Shaping a nanobody against the UPF0738 protein Bcer98_0913

How does a binder cover a surface that is partly greasy and partly polar? The site on UPF0738 protein Bcer98_0913, from Bacillus cytotoxicus, mixes leucines and aromatic rings with asparagines and charged groups. Burying hydrocarbon generally pays, but a polar group stripped of water needs a new partner.

Target sequence: MQNKIQVKSVKERENALIFCAENTEIEVKELTARNHVLVDSDHLSFLYILENESSFVYVSIPHTCWEAMREAMQQDKKMFVHVNDMEIELEQLKEELEYLIRNIEGNANYGEELVSAVEKVFL

Starting nanobody: QVQLVESGGGLVQPGGSLRLSCAASGRSLSEFVMNWVRQPPGKGLEWVSGIDVIIGHKTYADSVEGRFTIIRDNDKKMVYLQMTSLKTEDTAVYYCARTRNYVIPVEYEGQGTQVTVSS

Folding the sequences together gives this model.
Amino acid sequence: MQNKIQVKSVKERENALIFCAENTEIEVKELTARNHVLVDSDHLSFLYILENESSFVYVSIPHTCWEAMREAMQQDKKMFVHVNDMEIELEQLKEELEYLIRNIEGNANYGEELVSAVEKVFL
Amino acid sequence: QVQLVESGGGLVQPGGSLRLSCAASGRSLSEFVMNWVRQPPGKGLEWVSGIDVIIGHKTYADSVEGRFTIIRDNDKKMVYLQMTSLKTEDTAVYYCARTRNYVIPVEYEGQGTQVTVSS
């Protein structure tokens, strides 16, 4: 997947959670948040969509980061991705994820493994 | 309004194959998932498969996994459903639908395409 920013770890700051991503050759300077979240059931990941004028780029947040993300959501912290020495705020990630989680609960269309993982952490 | 057009249905014997096509016009700002759903005769809608058109993530109903393959062609703005090892219970009108999630949508833009599996 060529337009992927892969999160590898998290770092907590006083009022923010930072998703630390591996470096990429994707041009990141012009990316802005699109306020939309998709699912990758095969990798148990949430995908936050970023965009520029011509393309979409997505931030892959794997299940290993979900407990920290849940805590940040509960504390209403801002959430950012750090990639190539840039920080990009993932605007409305909490709201979009809450919507998505409600649609995943009990929904076999997402696959049993993803549904179980989401329910274990967020519900 | 975005228009989706299904095609490729027909009459086929059990064990046969068909490929359904979904031609999409327009661009959605928020609906990146293309779903195939079906309505068997005298029954309600049944979700079959979905694919997101950004990353190509695919998911299938248990009843079709291993037999059906959902395929995207973003250059042609097409989504396909390649069906093999067809069974009589696959007989249905098949719809494609664009949504935010892997769901049976409330509204459909196309008329659907009939698949009949019969000896």

All structures and binding effects here come from a computer model rather than from measurement. Each step adds mutations to the template, the best design so far. Mutations are always in the nanobody, whose binding loops are CDR1, CDR2 and CDR3, and numbering is sequential along each chain. The starting design has no reliable predicted placement on the target.

1. Problem: What happens with leucine in place of Phe32, valine in place of Ile54 and glycine in place of Val106? Solution: The predicted effect is neutral. Trimming a hydrophobic side chain in each loop leaves the nanobody without a dependable pose, so the start remains the template.

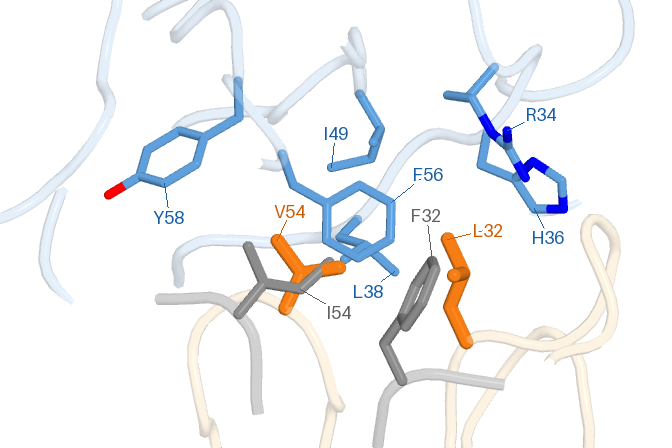
Valine for Ile54 and leucine for Phe32 with target His36, Leu38 and Tyr58, showing old side chains in gray, new ones in orange and target residues in blue. Here and below, any dashes link polar atoms that lie close in one sampled model; some don't hold up in repeat predictions, and the text doesn't count them.

2. Problem: What about arginine in place of Ser30 in CDR1 and glutamine in place of His57 in CDR2? Solution: The calculation rates the pair as poorly as the template, which stays. Both new side chains can form hydrogen bonds, but no trustworthy interface emerges.

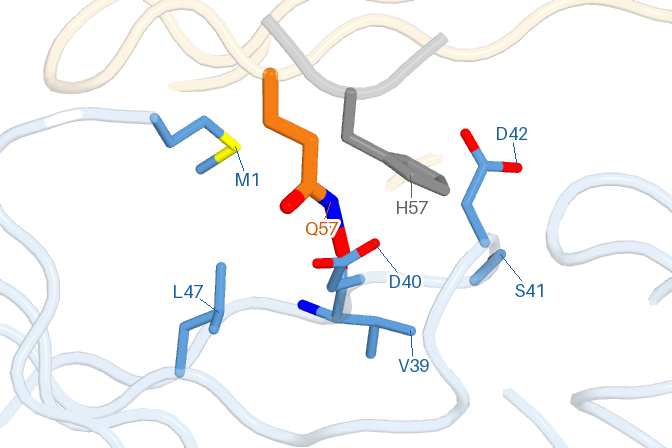
Glutamine for His57, with target Asp40, Ser41 and Asp42.

3. Problem: How do leucine in place of Arg27, serine in place of Tyr102 and alanine in place of Val103 fare? Solution: The prediction is no better and no worse. Removing a CDR1 charge while shrinking CDR3 side chains leaves the placement uncertain, and nothing is kept.

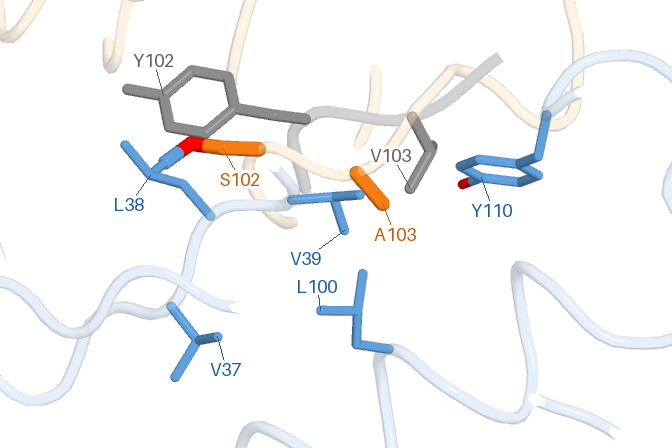
Serine for Tyr102 and alanine for Val103 with target Leu38, Leu100 and Tyr110, the old binder overlaid on the new pose.

4. Problem: What comes of pairing leucine in place of Phe32 with glutamine in place of His57? Solution: The calculation is indifferent. Exchanging these rings in CDR1 and CDR2 for flexible side chains yields no contacts firm enough to interpret, and the template stands.

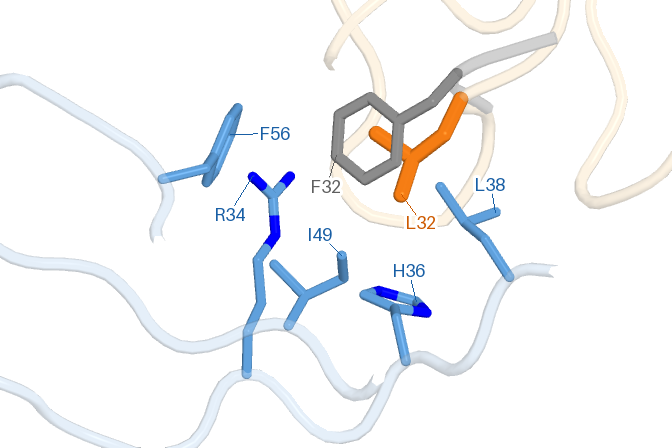
Leucine for Phe32, with target Arg34, His36 and Leu38.

5. Problem: What follows from leucine in place of Ser30, methionine in place of Ile54 and tyrosine in place of Arg100? Solution: The predicted result is just as poor as before. A greasier CDR1, a more flexible CDR2 side chain and an extra CDR3 ring do not settle the nanobody, and all are dropped.

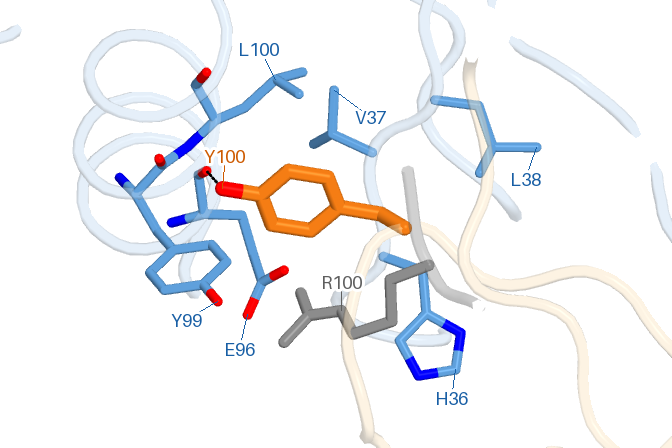
Tyrosine for Arg100, with target Glu96, Tyr99 and Leu100.

6. Problem: How does the design respond to lysine in place of Leu29, lysine in place of Asp52 and tryptophan in place of Ile55? Solution: The predicted effect is roughly neutral. With added positive charge in CDR1 and CDR2, plus a bulky ring, the pose is still unresolved. The template is unchanged.

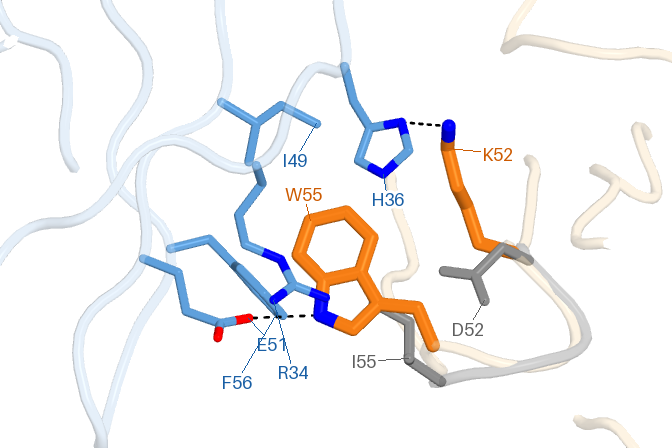
Tryptophan for Ile55 and lysine for Asp52 with target Ile49, Glu51 and Phe56, the old binder overlaid on the new pose.

7. Problem: What about glutamine in place of Leu29, with leucine in place of both Arg100 and Tyr102? Solution: The calculation finds this as poor as the template. A more polar CDR1 and a more aliphatic CDR3 give no credible docking, so the mutations are discarded.

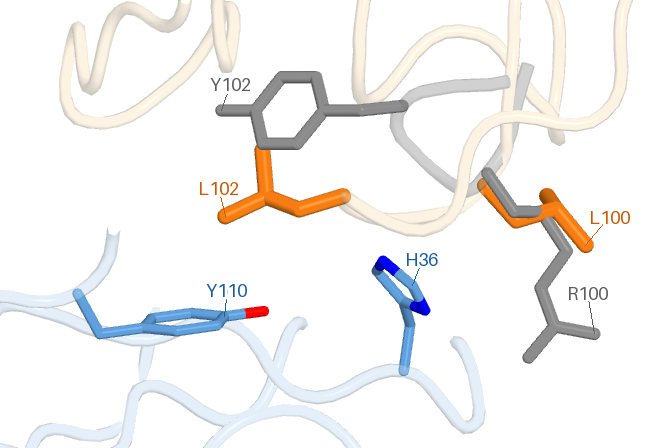
Leucines for Arg100 and Tyr102 with target His36 and Tyr110, the old binder overlaid on the new pose.

8. Problem: What happens with isoleucine in place of Leu29 and threonine in place of Asn101? Solution: The pair is favored by the calculation and enters the template. A defined pose appears, with the backbone of Ile29 in CDR1 hydrogen bonding to target Arg34. In CDR3, Thr101 hydrogen bonds to target Asn103 and rests against it and Tyr110, both helical residues. Threonine's hydroxyl and methyl plausibly suit an amide beside an aromatic ring, though neither mutation can be credited alone.

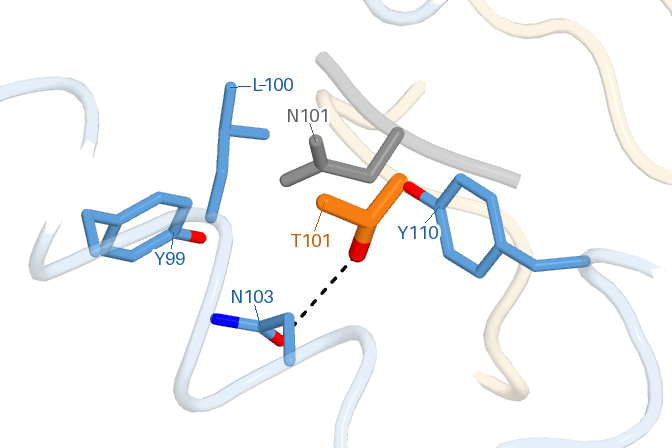
Threonine for Asn101, with target Tyr99, Asn103 and Tyr110.

9. Problem: How do glutamine in place of Ile29, tyrosine in place of Ile54 and leucine in place of Thr101 fare? Solution: The predicted effect is negative, and the template holds. The pose becomes unreliable, putting in doubt the contacts just gained and the fit of Ile54 against target strand residues Leu38 and Tyr58. Larger side chains at 54 or 101 may crowd the interface.

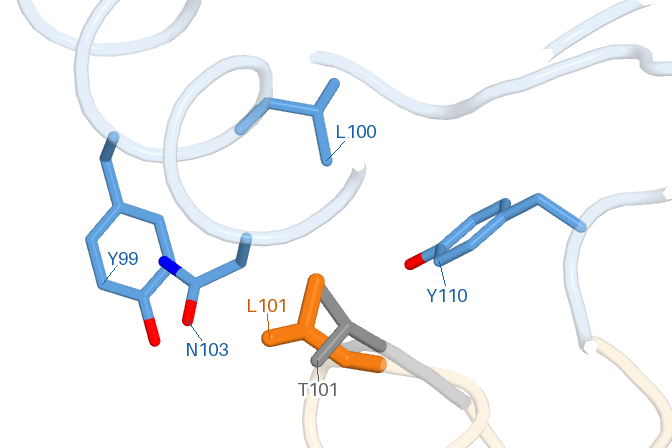
Leucine for Thr101, with target Tyr99, Asn103 and Tyr110.

10. Problem: What comes of tyrosine in place of Ser30, phenylalanine in place of Ile55 and asparagine in place of His57? Solution: This set is probably disfavored by the calculation and is not kept. In the template, the Ser30 backbone hydrogen bonds to target His36, Ile55 nestles against target Met1, Leu38 and Leu47, and His57 touches target Ser41. The variant cannot be placed reliably, perhaps because the new rings fit poorly.

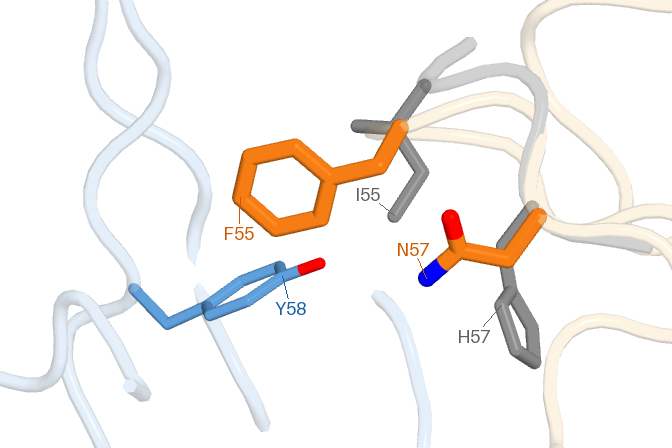
Phenylalanine for Ile55 and asparagine for His57 with target Tyr58, the old binder overlaid on the new pose.

11. Problem: What follows from leucine in place of both Ile55 and Arg100, with histidine in place of Tyr102? Solution: The calculation strongly disfavors them, so the template stays. Its Arg100 forms a salt bridge with target Glu96 and lies against target Tyr99. Its Tyr102 leans on target Tyr110 and uses its backbone to hydrogen bond to target Asn107 and Asn109. Leucine cannot replace the salt bridge, one possible reason the variant has no clear pose.

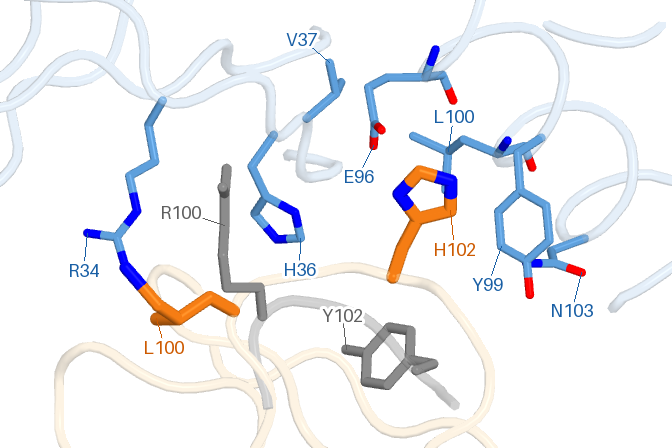
Histidine for Tyr102 and leucine for Arg100 with target Glu96, Tyr99 and Asn103, the old binder overlaid on the new pose.

12. Problem: What about valine in place of Phe32, histidine in place of Thr59 and threonine in place of Tyr102? Solution: A large negative effect is predicted, and none is carried forward. Phe32 sits against target His36 in the template, while Thr59, at the end of CDR2, hydrogen bonds to the backbone of target Asn109. Disturbing these, or removing the ring that meets target Tyr110, could explain why the placement dissolves.

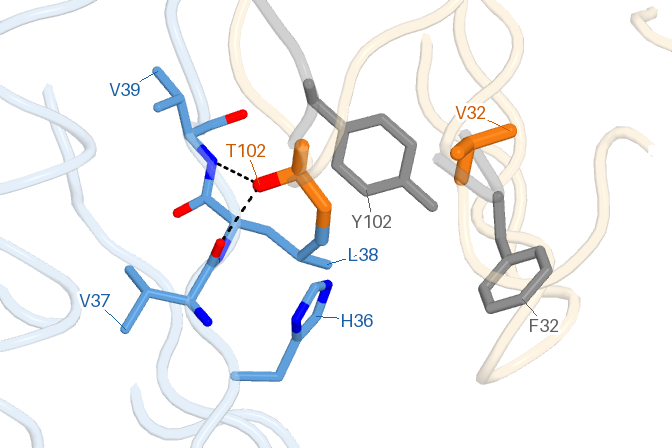
Threonine for Tyr102 and valine for Phe32 with target His36, Val37 and Leu38, the old binder overlaid on the new pose.

13. Problem: How does the design respond to arginine in place of Ser30, isoleucine in place of Val33 and glutamine in place of His57? Solution: The predicted effect is strongly positive, and all three join the template. Arg30 keeps serine's backbone bond to target His36, packs against that ring, and adds a hydrogen bond to the target's Asn35 backbone and a salt bridge with its Glu96. Where histidine only touches target Ser41, Gln57 also meets Asp40 and hydrogen bonds to the backbone of Ser41 and Asp42 in that target loop. Neither valine nor isoleucine at 33 makes lasting target contact. The same mutations at 30 and 57 achieve nothing in step 2, so they seem to need support from Ile29, Thr101 or Ile33.

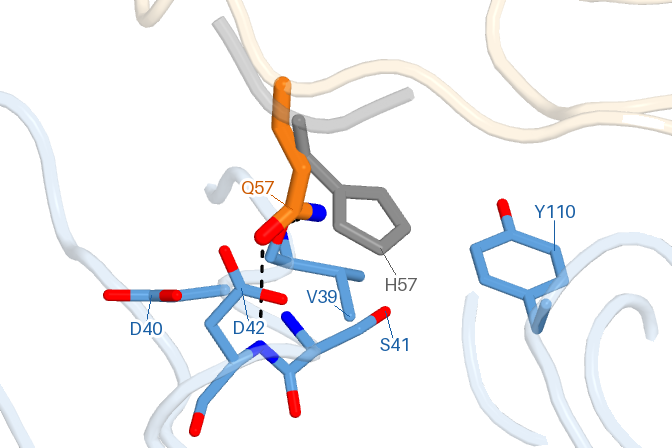
Glutamine for His57, with target Asp40, Ser41 and Asp42.

14. Problem: What happens with tryptophan in place of Ile54 and glutamine in place of Tyr102? Solution: The pair is heavily disfavored by the calculation and is dropped. In the template, Ile54 fits against target Leu38, Phe56 and Tyr58, and Tyr102 against target Asn109 and Tyr110. No dependable pose survives. Tryptophan may be too bulky for the first patch, or glutamine a poor substitute for a ring at the second.

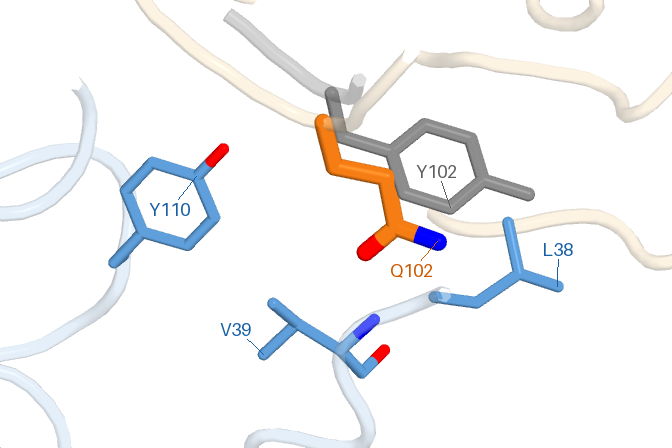
Glutamine for Tyr102 with target Leu38, Val39 and Tyr110, the old binder overlaid on the new pose.

15. Problem: What comes of lysine in place of Arg30, leucine in place of Phe32 and valine in place of Thr101? Solution: The calculation favors this design, making it the template. Lys30 retains arginine's contacts, including the salt bridge, except for the backbone bond to target His36. Leu32 merely grazes target His36 and Leu38, so its contacts explain little. Val101 gives up the hydrogen bond to target Asn103 but now packs against target Tyr99 as well as Asn103 and Tyr110. A nonpolar side chain shaped like threonine may suit those rings, though its contribution is not isolated.

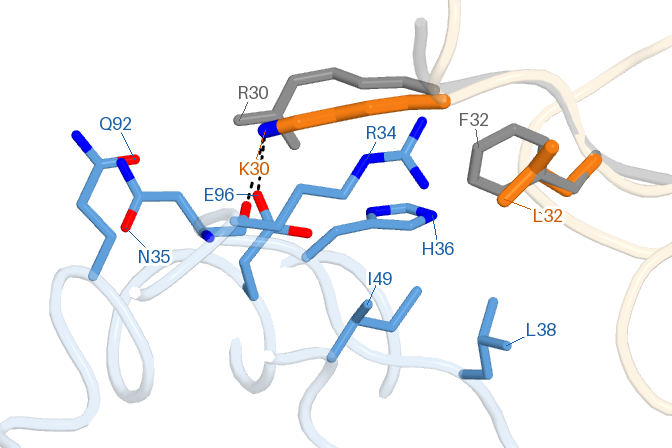
Lysine for Arg30 and leucine for Phe32, with target Asn35, His36, Leu38 and Glu96.

16. Problem: How do arginine in place of Lys30, valine in place of Ile33 and asparagine in place of Val101 fare? Solution: The predicted effect is sharply negative, and the template stands. The variant has no reliable pose. Arginine reaches target Glu96 in step 13, so suspicion falls on the other mutations. Asparagine may pack poorly against target Tyr99 and Tyr110, or Ile33 may support the loops without steadily touching the target.

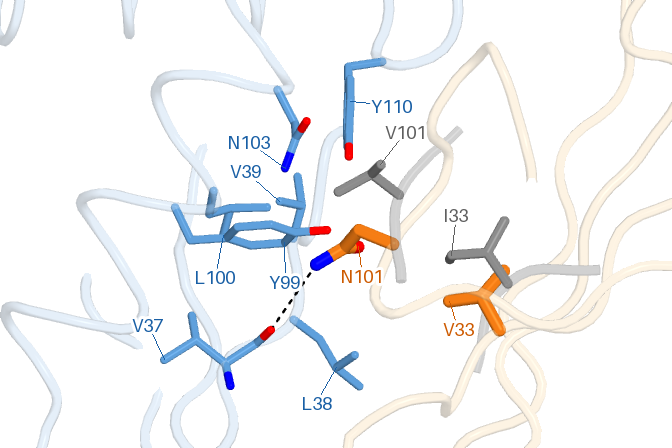
Asparagine for Val101 and valine for Ile33, with target Tyr99, Asn103 and Tyr110.

17. Problem: What follows from methionine in place of Ile54 and leucine in place of Ile55? Solution: The calculation sees little difference, so the isoleucines stay. Met54 adds target Phe56 to the contacts with Leu38 and Tyr58, and Leu55 adds target Leu38 to Met1 and Leu47. Elsewhere, Ile29 gains a backbone hydrogen bond to target His36 and packing against target Ile49 and Phe56, while Val101 loses target Tyr99. This patch appears to accept various nonpolar side chains of similar size, and extra contacts need not improve predicted binding.

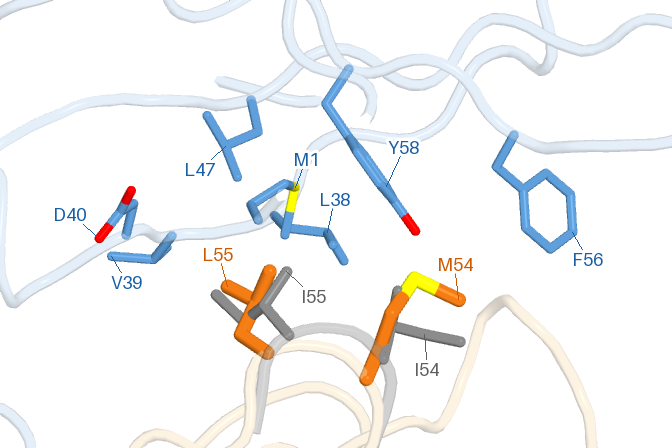
Leucine for Ile55 and methionine for Ile54, with target Met1, Leu38, Leu47, Phe56 and Tyr58.

18. Problem: What about histidine in place of Gln57 and leucine in place of Arg100? Solution: Together they are strongly disfavored by the calculation, and neither is kept. The template's Gln57 hydrogen bonds to target Asp40, Asp42 and the Ser41 backbone, while its Arg100 pairs with target Glu96. The variant loses its defined placement, possibly because histidine cannot match glutamine's reach and leucine offers the acid no partner.

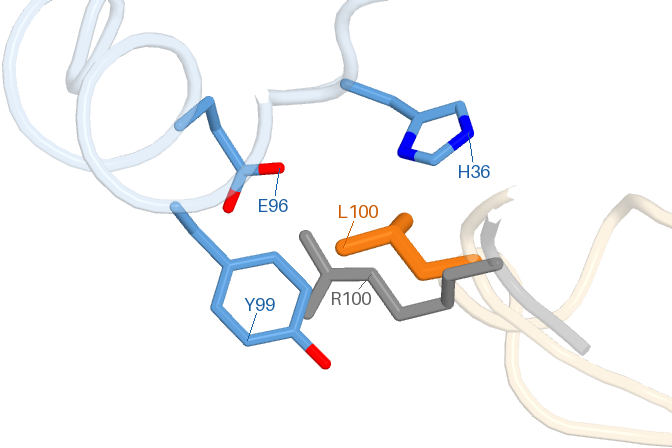
Leucine for Arg100, with target His36, Glu96 and Tyr99.

The best design is the template from step 15, which has a confident predicted interface and is strongly favored over the start. Its new residues are Ile29, Lys30, Leu32, Ile33, Gln57 and Val101.

Final nanobody: QVQLVESGGGLVQPGGSLRLSCAASGRSIKELIMNWVRQPPGKGLEWVSGIDVIIGQKTYADSVEGRFTIIRDNDKKMVYLQMTSLKTEDTAVYYCARTRVYVIPVEYEGQGTQVTVSS

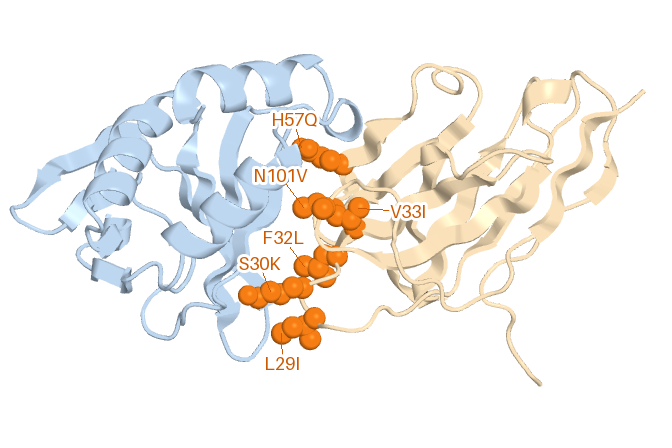
The final complex, with the target pale blue, the binder pale orange and side chains that differ from the start as orange spheres.

What does this target want? The predictions favor a binder with long, positively charged side chains at 30 and 100 facing target Glu96, and glutamine at 57 for the target's Asp40 to Asp42 stretch. They favor medium nonpolar residues at 54 and 55 for the strands around target Leu38. Near target Tyr110, they prefer a small beta-branched residue at 101, valine in the best design, and tyrosine at 102. Binder Ile29 against target Arg34, and binder Trp47 and Thr59 against target Asn109, complete the interface, while Ile33 may help indirectly.

The calculations suggest avoiding bulky aromatics at 54 and 55, leucine at 100, asparagine or leucine at 101, and smaller replacements for Tyr102. Because the mutations come in groups, each of these preferences remains an inference.